# Side-chain edits in a minibinder against SecB

The target is preprotein translocase subunit SecB from Paenibacillus.

Target sequence: MLAQIQLTNYYISRINFKYTPESVEVDEKSLKIAHDIEFLENNLVKVIVKCSVGDETGLLLNVILVGEFKITRGNDADEEEIQELCENNTLAILFPYLRSAISDISLKANTQPIILPTINIYALIEDQKKAKKLEEELKQ

Starting binder sequence: SSYEMGKYELDALKEFLDAFRQGYMTPEVAQKFLDDHEAYLKELEAKFGDDPEFAELIDEFEEAIDEFEEAIEEASS

A model of the two together, with the target as the first chain:
């Protein structure tokens, strides 16, 4: 086995929720998901997922979800392989919890349900890779 | 609707179980997620346990929870 990642802990570090029932009609919810990966010492990785639903004119929900992962390395694993393993898998592992947490918040708030649409998480990951590559090219 | 939300939560539980079976989380994290969904099922039963529209959903949810519990036990033996 060259490398494996395991989620060892997760928590929500921030919830920001605003709802204005008298406000204007709320259009279809805009969904924005981004994540950052921090590689730490001792084969630990922290993944920070930021999710925004809605807009400022009506319902707005912002959530920061933190996932903590441990990397188990074989002798042949290199840093590039570990980085790609994390980039490709960590958001997908955390996403079911993110979906559930957002739904639960709307349920407890007694607002309209917030159900994230079915998304292709791997397509989202690929789009973020393209955006990062373009940003690096522009810096040169 | 509450039914659509319940199906959404059931799907999340099944996806997390699949990730657990692939080795992507520790049994402790898997148990934490399972406990949250057991709490969710209790709320669903309290509100909709007498509603025949929800009967199949509740049965599927219970079955998925049992499957997840078995998977955690197998990984711990």
């Amino acid at each position: 086995m060259l490398a494996q990642i395991q989620l060892t802990n997760y928590y929500i570090s921030r919830i920001n929720f605003k709802y204005t029932p008298e406000s204007v009609e709320v259009d279809e919810k805009s969904l924005k998901i981004a994540h950052d990966i921090e590689f730490l010492e001792n084969n630990l990785v922290k993944v920070i997922v930021k999710c925004s639903v809605g807009d400022e004119t009506g319902l707005l929900l912002n959530v920061i979800l933190v996932g903590e992962f441990k990397i188990t390395r074989g002798n042949d694993a290199d840093e590039e392989e570990i980085q790609e393993l994390c980039e490709n898998n960590t958001l997908a592992i955390l996403f079911p919890y993110l979906r559930s947490a957002i739904s639960d918040i709307s349920l407890k708030a007694n607002t309209q349900p917030i159900i994230l649409p079915t998304i292709n998480i791997y397509a989202l990951i690929e789009d973020q890779k393209k955006a990062k590559k373009l940003e690096e090219e522009l810096k040169q | 609707s509450s039914y659509e939300m319940g199906k959404y939560e059931l799907d999340a539980l099944k996806e997390f179980l699949d990730a657990f079976r692939q080795g992507y989380m520790t049994p402790e994290v898997a148990q934490k997620f399972l406990d949250d969904h057991e709490a969710y099922l209790k709320e669903l039963e309290a509100k909709f346990g007498d509603d025949p529209e929800f009967a199949e959903l509740i049965d599927e949810f219970e079955e998925a929870i049992d499957e997840f519990e078995e998977a955690i036990e197998e990984a711990s033996s």

All structures and effects on binding described here are computed, not measured.

## 1. Positions 7, 12 and 32

The first mutant changes binder Lys7 to Arg, Ala12 to Glu and Lys32 to Phe, and ranks far lower than the starting design, which remains the parent sequence. In the parent, Ala12 rests against target Pro96, Lys32 lies along target Tyr10 and hydrogen-bonds to its backbone, and Lys7 makes no consistent contact. The mutant cannot be placed reliably, so contacts cannot explain the drop.

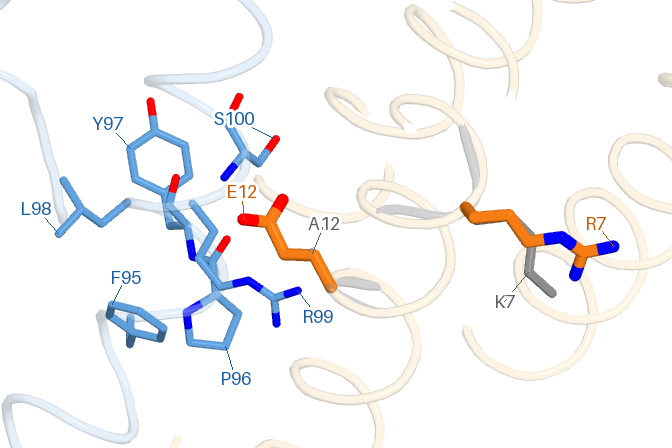
Ala12 to Glu and Lys7 to Arg, overlaid on the parent's pose near target Pro96 and Arg99, with old side chains gray, new ones orange and target residues blue. Dashes in these pictures mark polar contacts in a single prediction; the description keeps to bonds found in a majority of the models.

## 2. Positions 9, 12 and 43

With Glu9 to Leu, Ala12 to Gln and Glu43 to Trp, computed binding goes down. Leucine cannot reproduce Glu9's hydrogen bonds to target Ser100 and Ser103, nor tryptophan Glu43's salt bridge to target Lys108. Either loss may matter, but the new pose is uncertain.

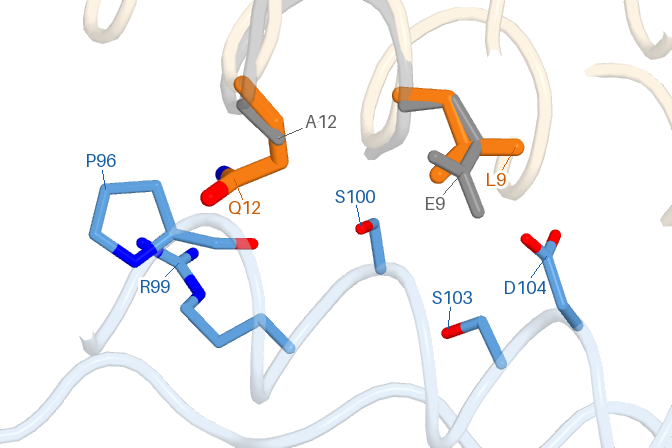
Glu9 to Leu and Ala12 to Gln near target Pro96, Ser100 and Ser103.

## 3. Position 16

Phe16 to Ala comes out behind in the prediction. The ring, on the binder's first helix, covers target Pro96, which alanine scarcely reaches. Lost nonpolar contact is a likely cause, although binder Met25 and Phe33 also shift their contacts.

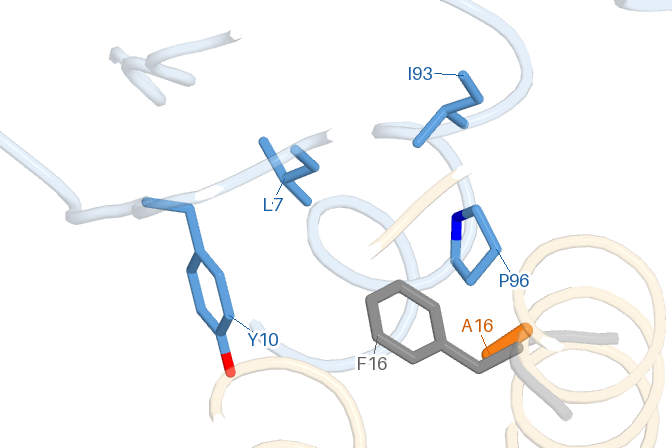
Phe16 to Ala beside target Ile93 and Pro96.

## 4. Positions 8, 24 and 37

Tyr8 to Phe, Tyr24 to Val and His37 to Tyr are together computed to be strongly unfavorable. Phenylalanine lacks the hydroxyl through which Tyr8 can hydrogen-bond to target Arg99 and the Leu116 backbone. Without a dependable pose, the cause stays unresolved.

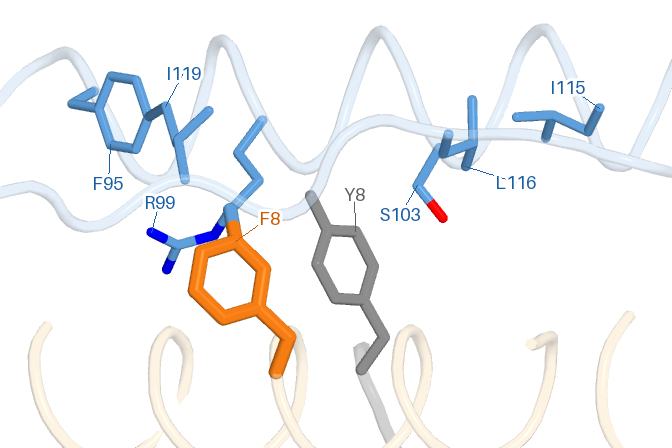
Tyr8 to Phe among target Arg99, Ile115 and Leu116.

## 5. Position 12

Ala12 to Ile ranks higher and becomes the parent sequence. Alanine meets only target Pro96, whereas isoleucine also reaches Arg99 and Ser100. The branched hydrocarbon probably fills space against this target helix, outweighing some packing lost by binder Tyr8 and Glu15.

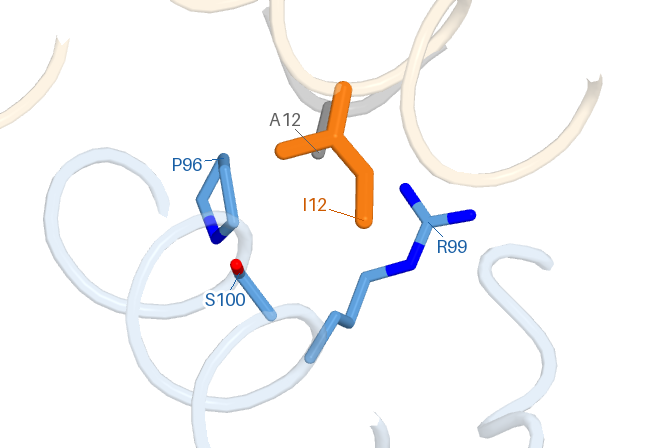
Ala12 to Ile against target Pro96, Arg99 and Ser100.

## 6. Positions 5, 16 and 29

After Met5 to Leu, Phe16 to Tyr and Val29 to Phe, computed binding goes down sharply. Val29, on the binder's second helix, nestles against target strand residues Leu7, Thr8 and Tyr10. A ring might crowd that site, but the mutant's placement is too uncertain to tell.

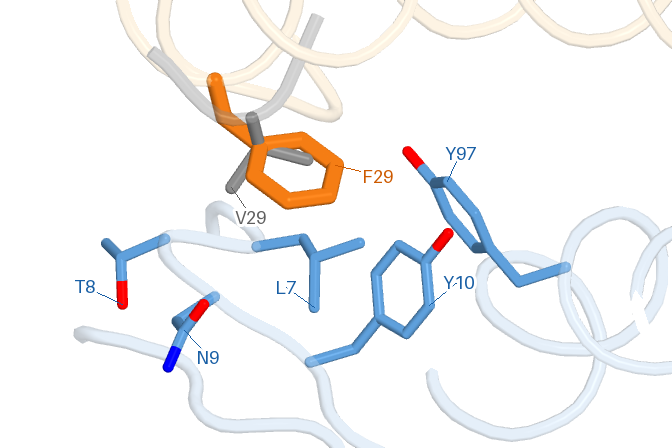
Val29 to Phe near target Leu7, Thr8 and Tyr10.

## 7. Positions 9, 16 and 23

Glu9 to Lys, Phe16 to Met and Gly23 to Arg come out ahead in the prediction, and all are carried forward. Glu9 sits near the similarly charged target Asp104; lysine forms a salt bridge with it and still hydrogen-bonds to target Ser100. Met16 retains contact with target Pro96, and Arg23's backbone hydrogen-bonds to target Gln4 and Gln6. The charge reversal plausibly helps, but is not tested alone.

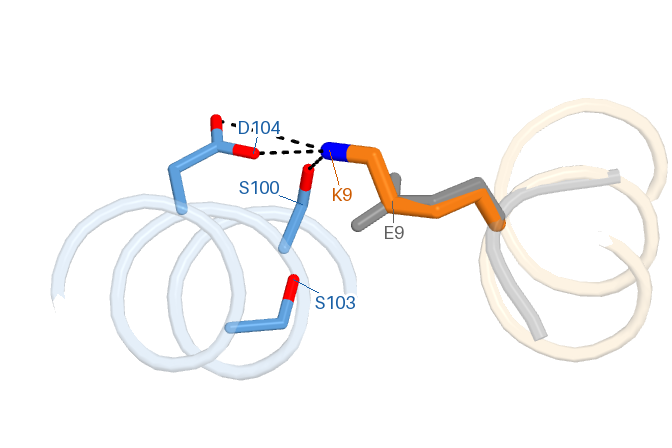
Glu9 to Lys beside target Ser100, Ser103 and Asp104.

## 8. Positions 12, 24 and 40

The mutant combining Ile12 to Val, Tyr24 to Val and Tyr40 to His ranks far lower. Val12 keeps target Pro96 but loses Arg99 and Ser100, and His40 only grazes target Leu107, where tyrosine lay snugly. Val24 preserves the loop's contacts, so reduced packing at the other positions seems the likelier cause.

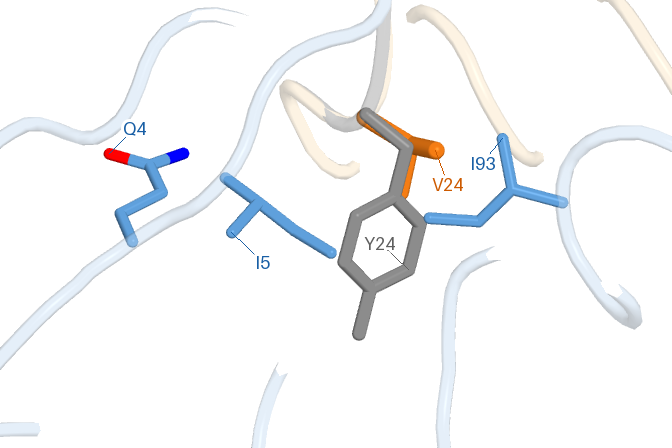
Tyr24 to Val near target Gln4, Ile5 and Ile93.

## 9. Position 9

Lys9 to Gln is computed to be unfavorable. Glutamine hydrogen-bonds to target Ser100 and Ser103 but gives up the salt bridge to Asp104. Since lysine-bearing designs outrank both the glutamate and glutamine versions, positive charge appears to matter more here than added hydrogen bonding.

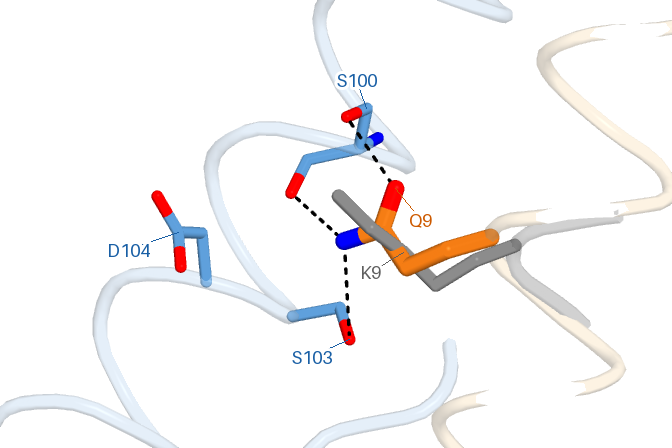
Lys9 to Gln beside target Ser100, Ser103 and Asp104.

## 10. Positions 5, 12 and 33

Met5 to Leu, Ile12 to Asp and Phe33 to Leu come out far behind in the prediction. Leu5 only brushes target Ser103, Leu107 and Pro113, which methionine covers. Asp12 gains a salt bridge to target Arg99 but loses Ser100, while Leu33 keeps target Tyr97 and adds Tyr10. Looser packing along the binder's first helix may be responsible.

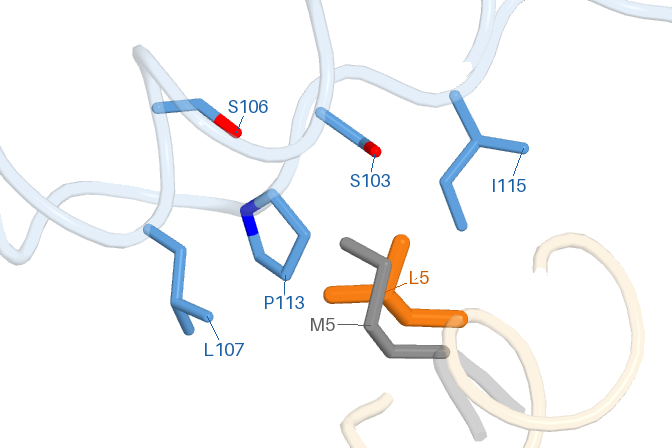
Met5 to Leu among target Ser103, Leu107 and Pro113.

## 11. Positions 8, 23 and 24

With Tyr8 to Leu, Arg23 to Gln and Tyr24 to Ser, the mutant ranks lower. Leu8 holds only target Ile115, losing Arg99, Ser103 and the hydrogen bond to the Leu116 backbone. The binder loop largely keeps its contacts, which points tentatively to position 8.

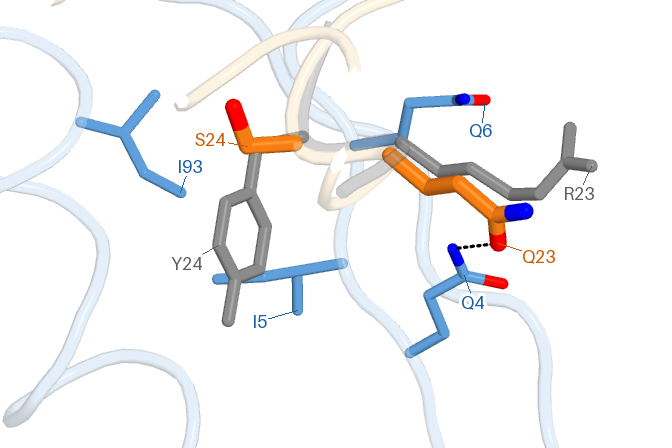
Tyr24 to Ser and Arg23 to Gln near target Gln4, Gln6 and Ile93.

## 12. Positions 8, 15 and 32

Tyr8 to His, Glu15 to Lys and Lys32 to Gly send computed binding down steeply. Lys15 puts a positive charge where glutamate pairs with target Arg99, and Gly32 has no side chain to lay against target Tyr10. These explanations are conjectural, as no reliable pose emerges.

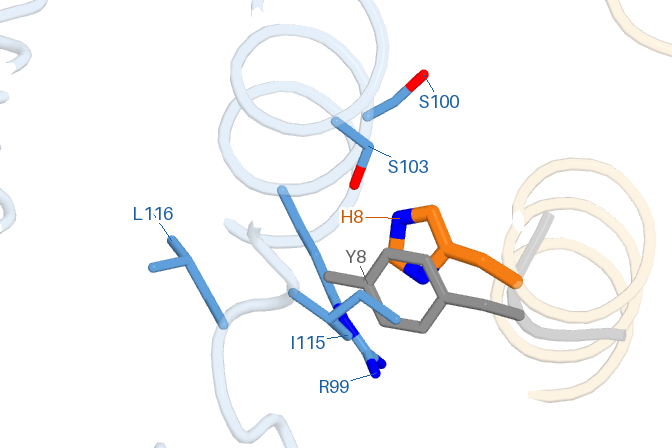
Tyr8 to His among target Arg99, Ser103 and Leu116.

## 13. Positions 12, 24 and 32

Ile12 to Asp, Tyr24 to Asn and Lys32 to Arg together rank far lower. Asp12 trades isoleucine's packing for a salt bridge to target Arg99, and neighboring binder Tyr8 loses its hold on target Arg99, Ser103 and Leu116. Asn24 and Arg32 preserve the existing contacts, making aspartate the main suspect.

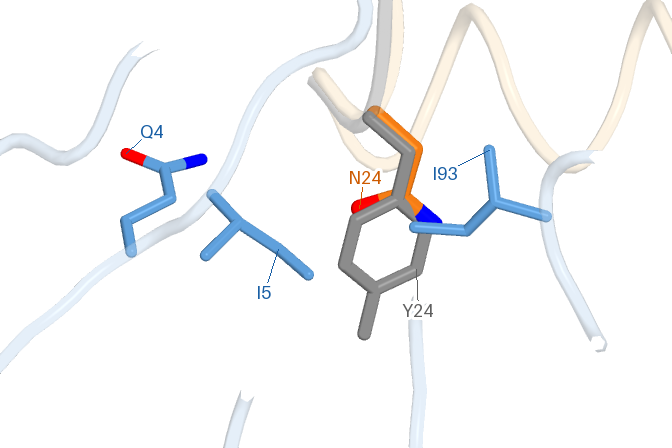
Tyr24 to Asn near target Gln4, Ile5 and Ile93.

## 14. Positions 25, 32 and 40

The combination of Met25 to Arg, Lys32 to Gln and Tyr40 to His is computed to be highly unfavorable. In the parent sequence, Met25 is peripheral, while Lys32 and Tyr40 engage target Tyr10 and Leu107, respectively. The mutant's position is too doubtful to assign a cause.

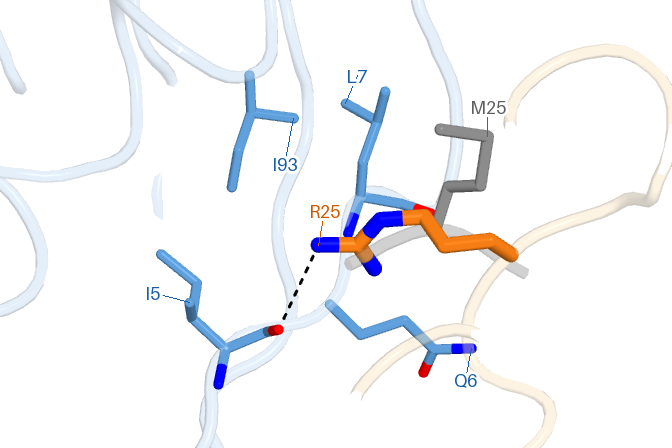
Met25 to Arg near target Gln6 and Leu7.

## 15. Position 12

Ile12 to Asp alone comes out far behind in the prediction. Aspartate touches target Pro96 and forms a salt bridge with Arg99, but loses isoleucine's close fit to Arg99 and Ser100. The ion pair probably cannot repay that loss and the cost of stripping water from a carboxylate. This edit could account for the earlier Asp12 outcomes.

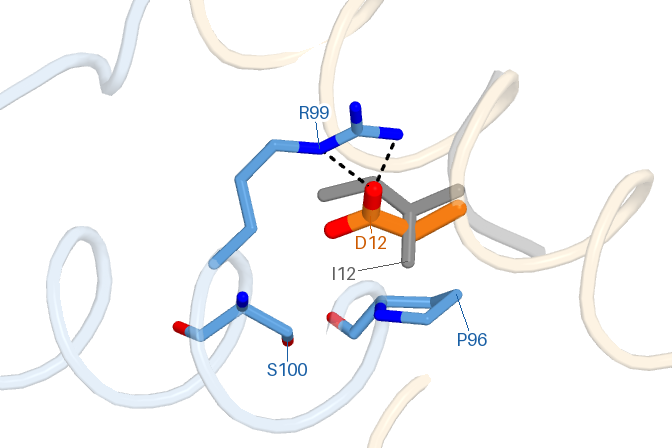
Ile12 to Asp against target Pro96, Arg99 and Ser100.

## 16. Position 40

Tyr40 to Arg leaves computed binding essentially unchanged, and the parent sequence keeps tyrosine. The side chain moves from target Leu107 to Asp104, without a salt bridge. Binder Leu44 takes up contact with target Leu107, perhaps compensating.

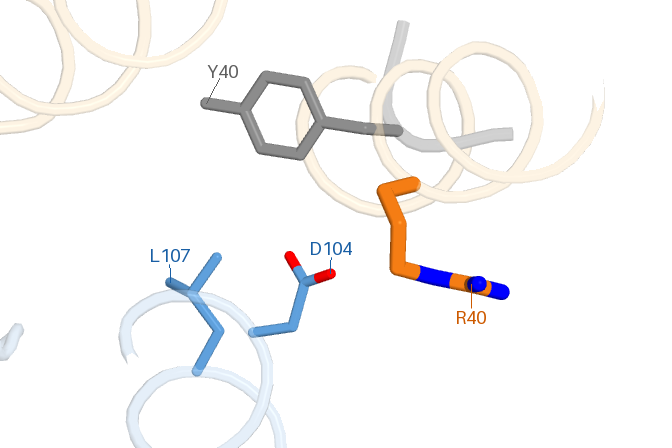
Tyr40 to Arg beside target Asp104 and Leu107.

## 17. Positions 2, 16 and 32

With Ser2 to Met, Met16 to Leu and Lys32 to Arg, computed binding goes up, giving a new parent sequence. Met2 reaches target Leu107, where serine has no lasting contact, and Leu16 stays against target Pro96. Arg32 keeps lysine's interactions with target Tyr10 and adds a hydrogen bond to target Asn9. The new contacts may each contribute, but their effects are not separated.

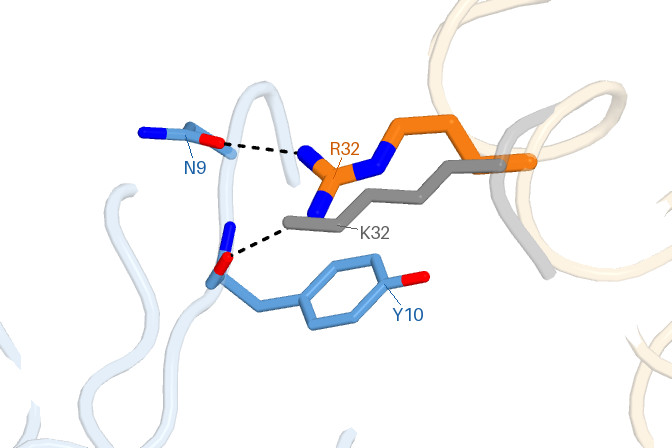
Lys32 to Arg beside target Asn9 and Tyr10.

## 18. Positions 9, 12 and 24

The mutant carrying Lys9 to Gln, Ile12 to Asp and Tyr24 to Asn ranks far lower. Despite new hydrogen bonds, it loses the salt bridge to target Asp104 and binder Tyr8's bond to the target Leu116 backbone. The first two edits are each unfavorable alone in the predictions, which probably explains the result.

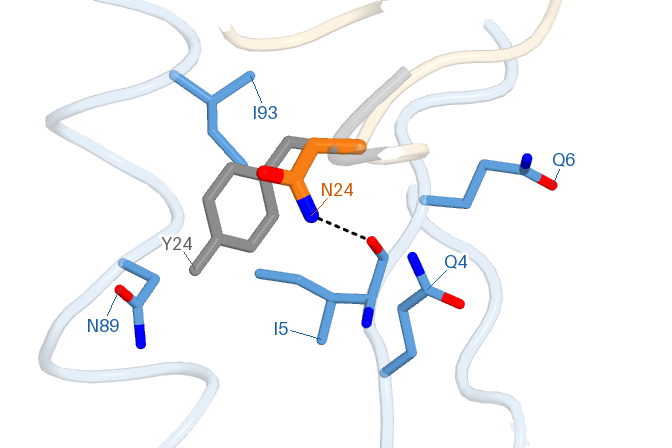
Tyr24 to Asn near target Ile5, Asn89 and Ile93.

## 19. Position 24

Tyr24 to Asn alone ranks about level with the parent sequence and is not adopted. Both residues touch target Ile93 and pair backbone to backbone with target Leu7. Valine and serine keep these contacts too, suggesting that the main chain does much of the work.

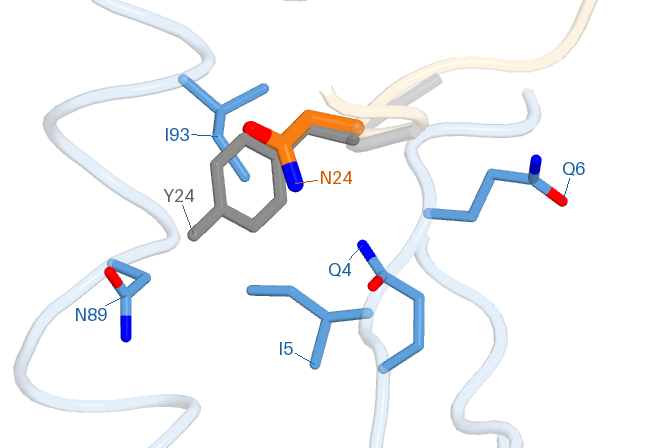
Tyr24 to Asn beside target Gln6, Asn89 and Ile93.

## What the predictions favor

The best design ranks far higher than the start and carries Ser2 to Met, Glu9 to Lys, Ala12 to Ile, Phe16 to Leu, Gly23 to Arg and Lys32 to Arg.

Final binder sequence: SMYEMGKYKLDILKELLDAFRQRYMTPEVAQRFLDDHEAYLKELEAKFGDDPEFAELIDEFEEAIDEFEEAIEEASS

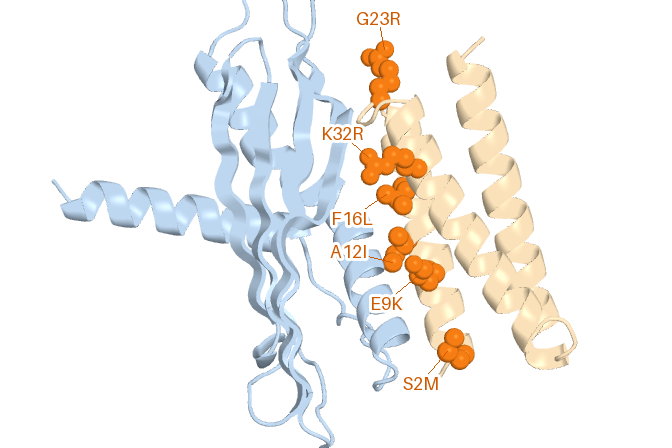
The final complex, with the target pale blue, the binder pale orange and side chains that differ from the start as orange spheres.

Single edits give the clearest guidance, along the binder's first helix. The predictions favor isoleucine at position 12 against target Pro96, Arg99 and Ser100, a positive charge at 9 facing target Asp104, and a sizable nonpolar residue at 16 over target Pro96.

Less direct evidence supports binder Tyr8 reaching the target Leu116 backbone, Glu15 opposite target Arg99, and methionines at 2 and 5 around target Leu107. Along the target strand, the binder backbone at 24 and 26 pairs with target Leu7, while nonpolar Val29 and Phe33 and the long hydrogen-bond donor Arg32 surround target Tyr10. Binder position 24 tolerates asparagine, and 40 tolerates arginine.

The predictions disfavor a small or acidic residue at binder position 12, alanine at 16 and loss of the positive charge at 9, even where the replacement adds polar contacts.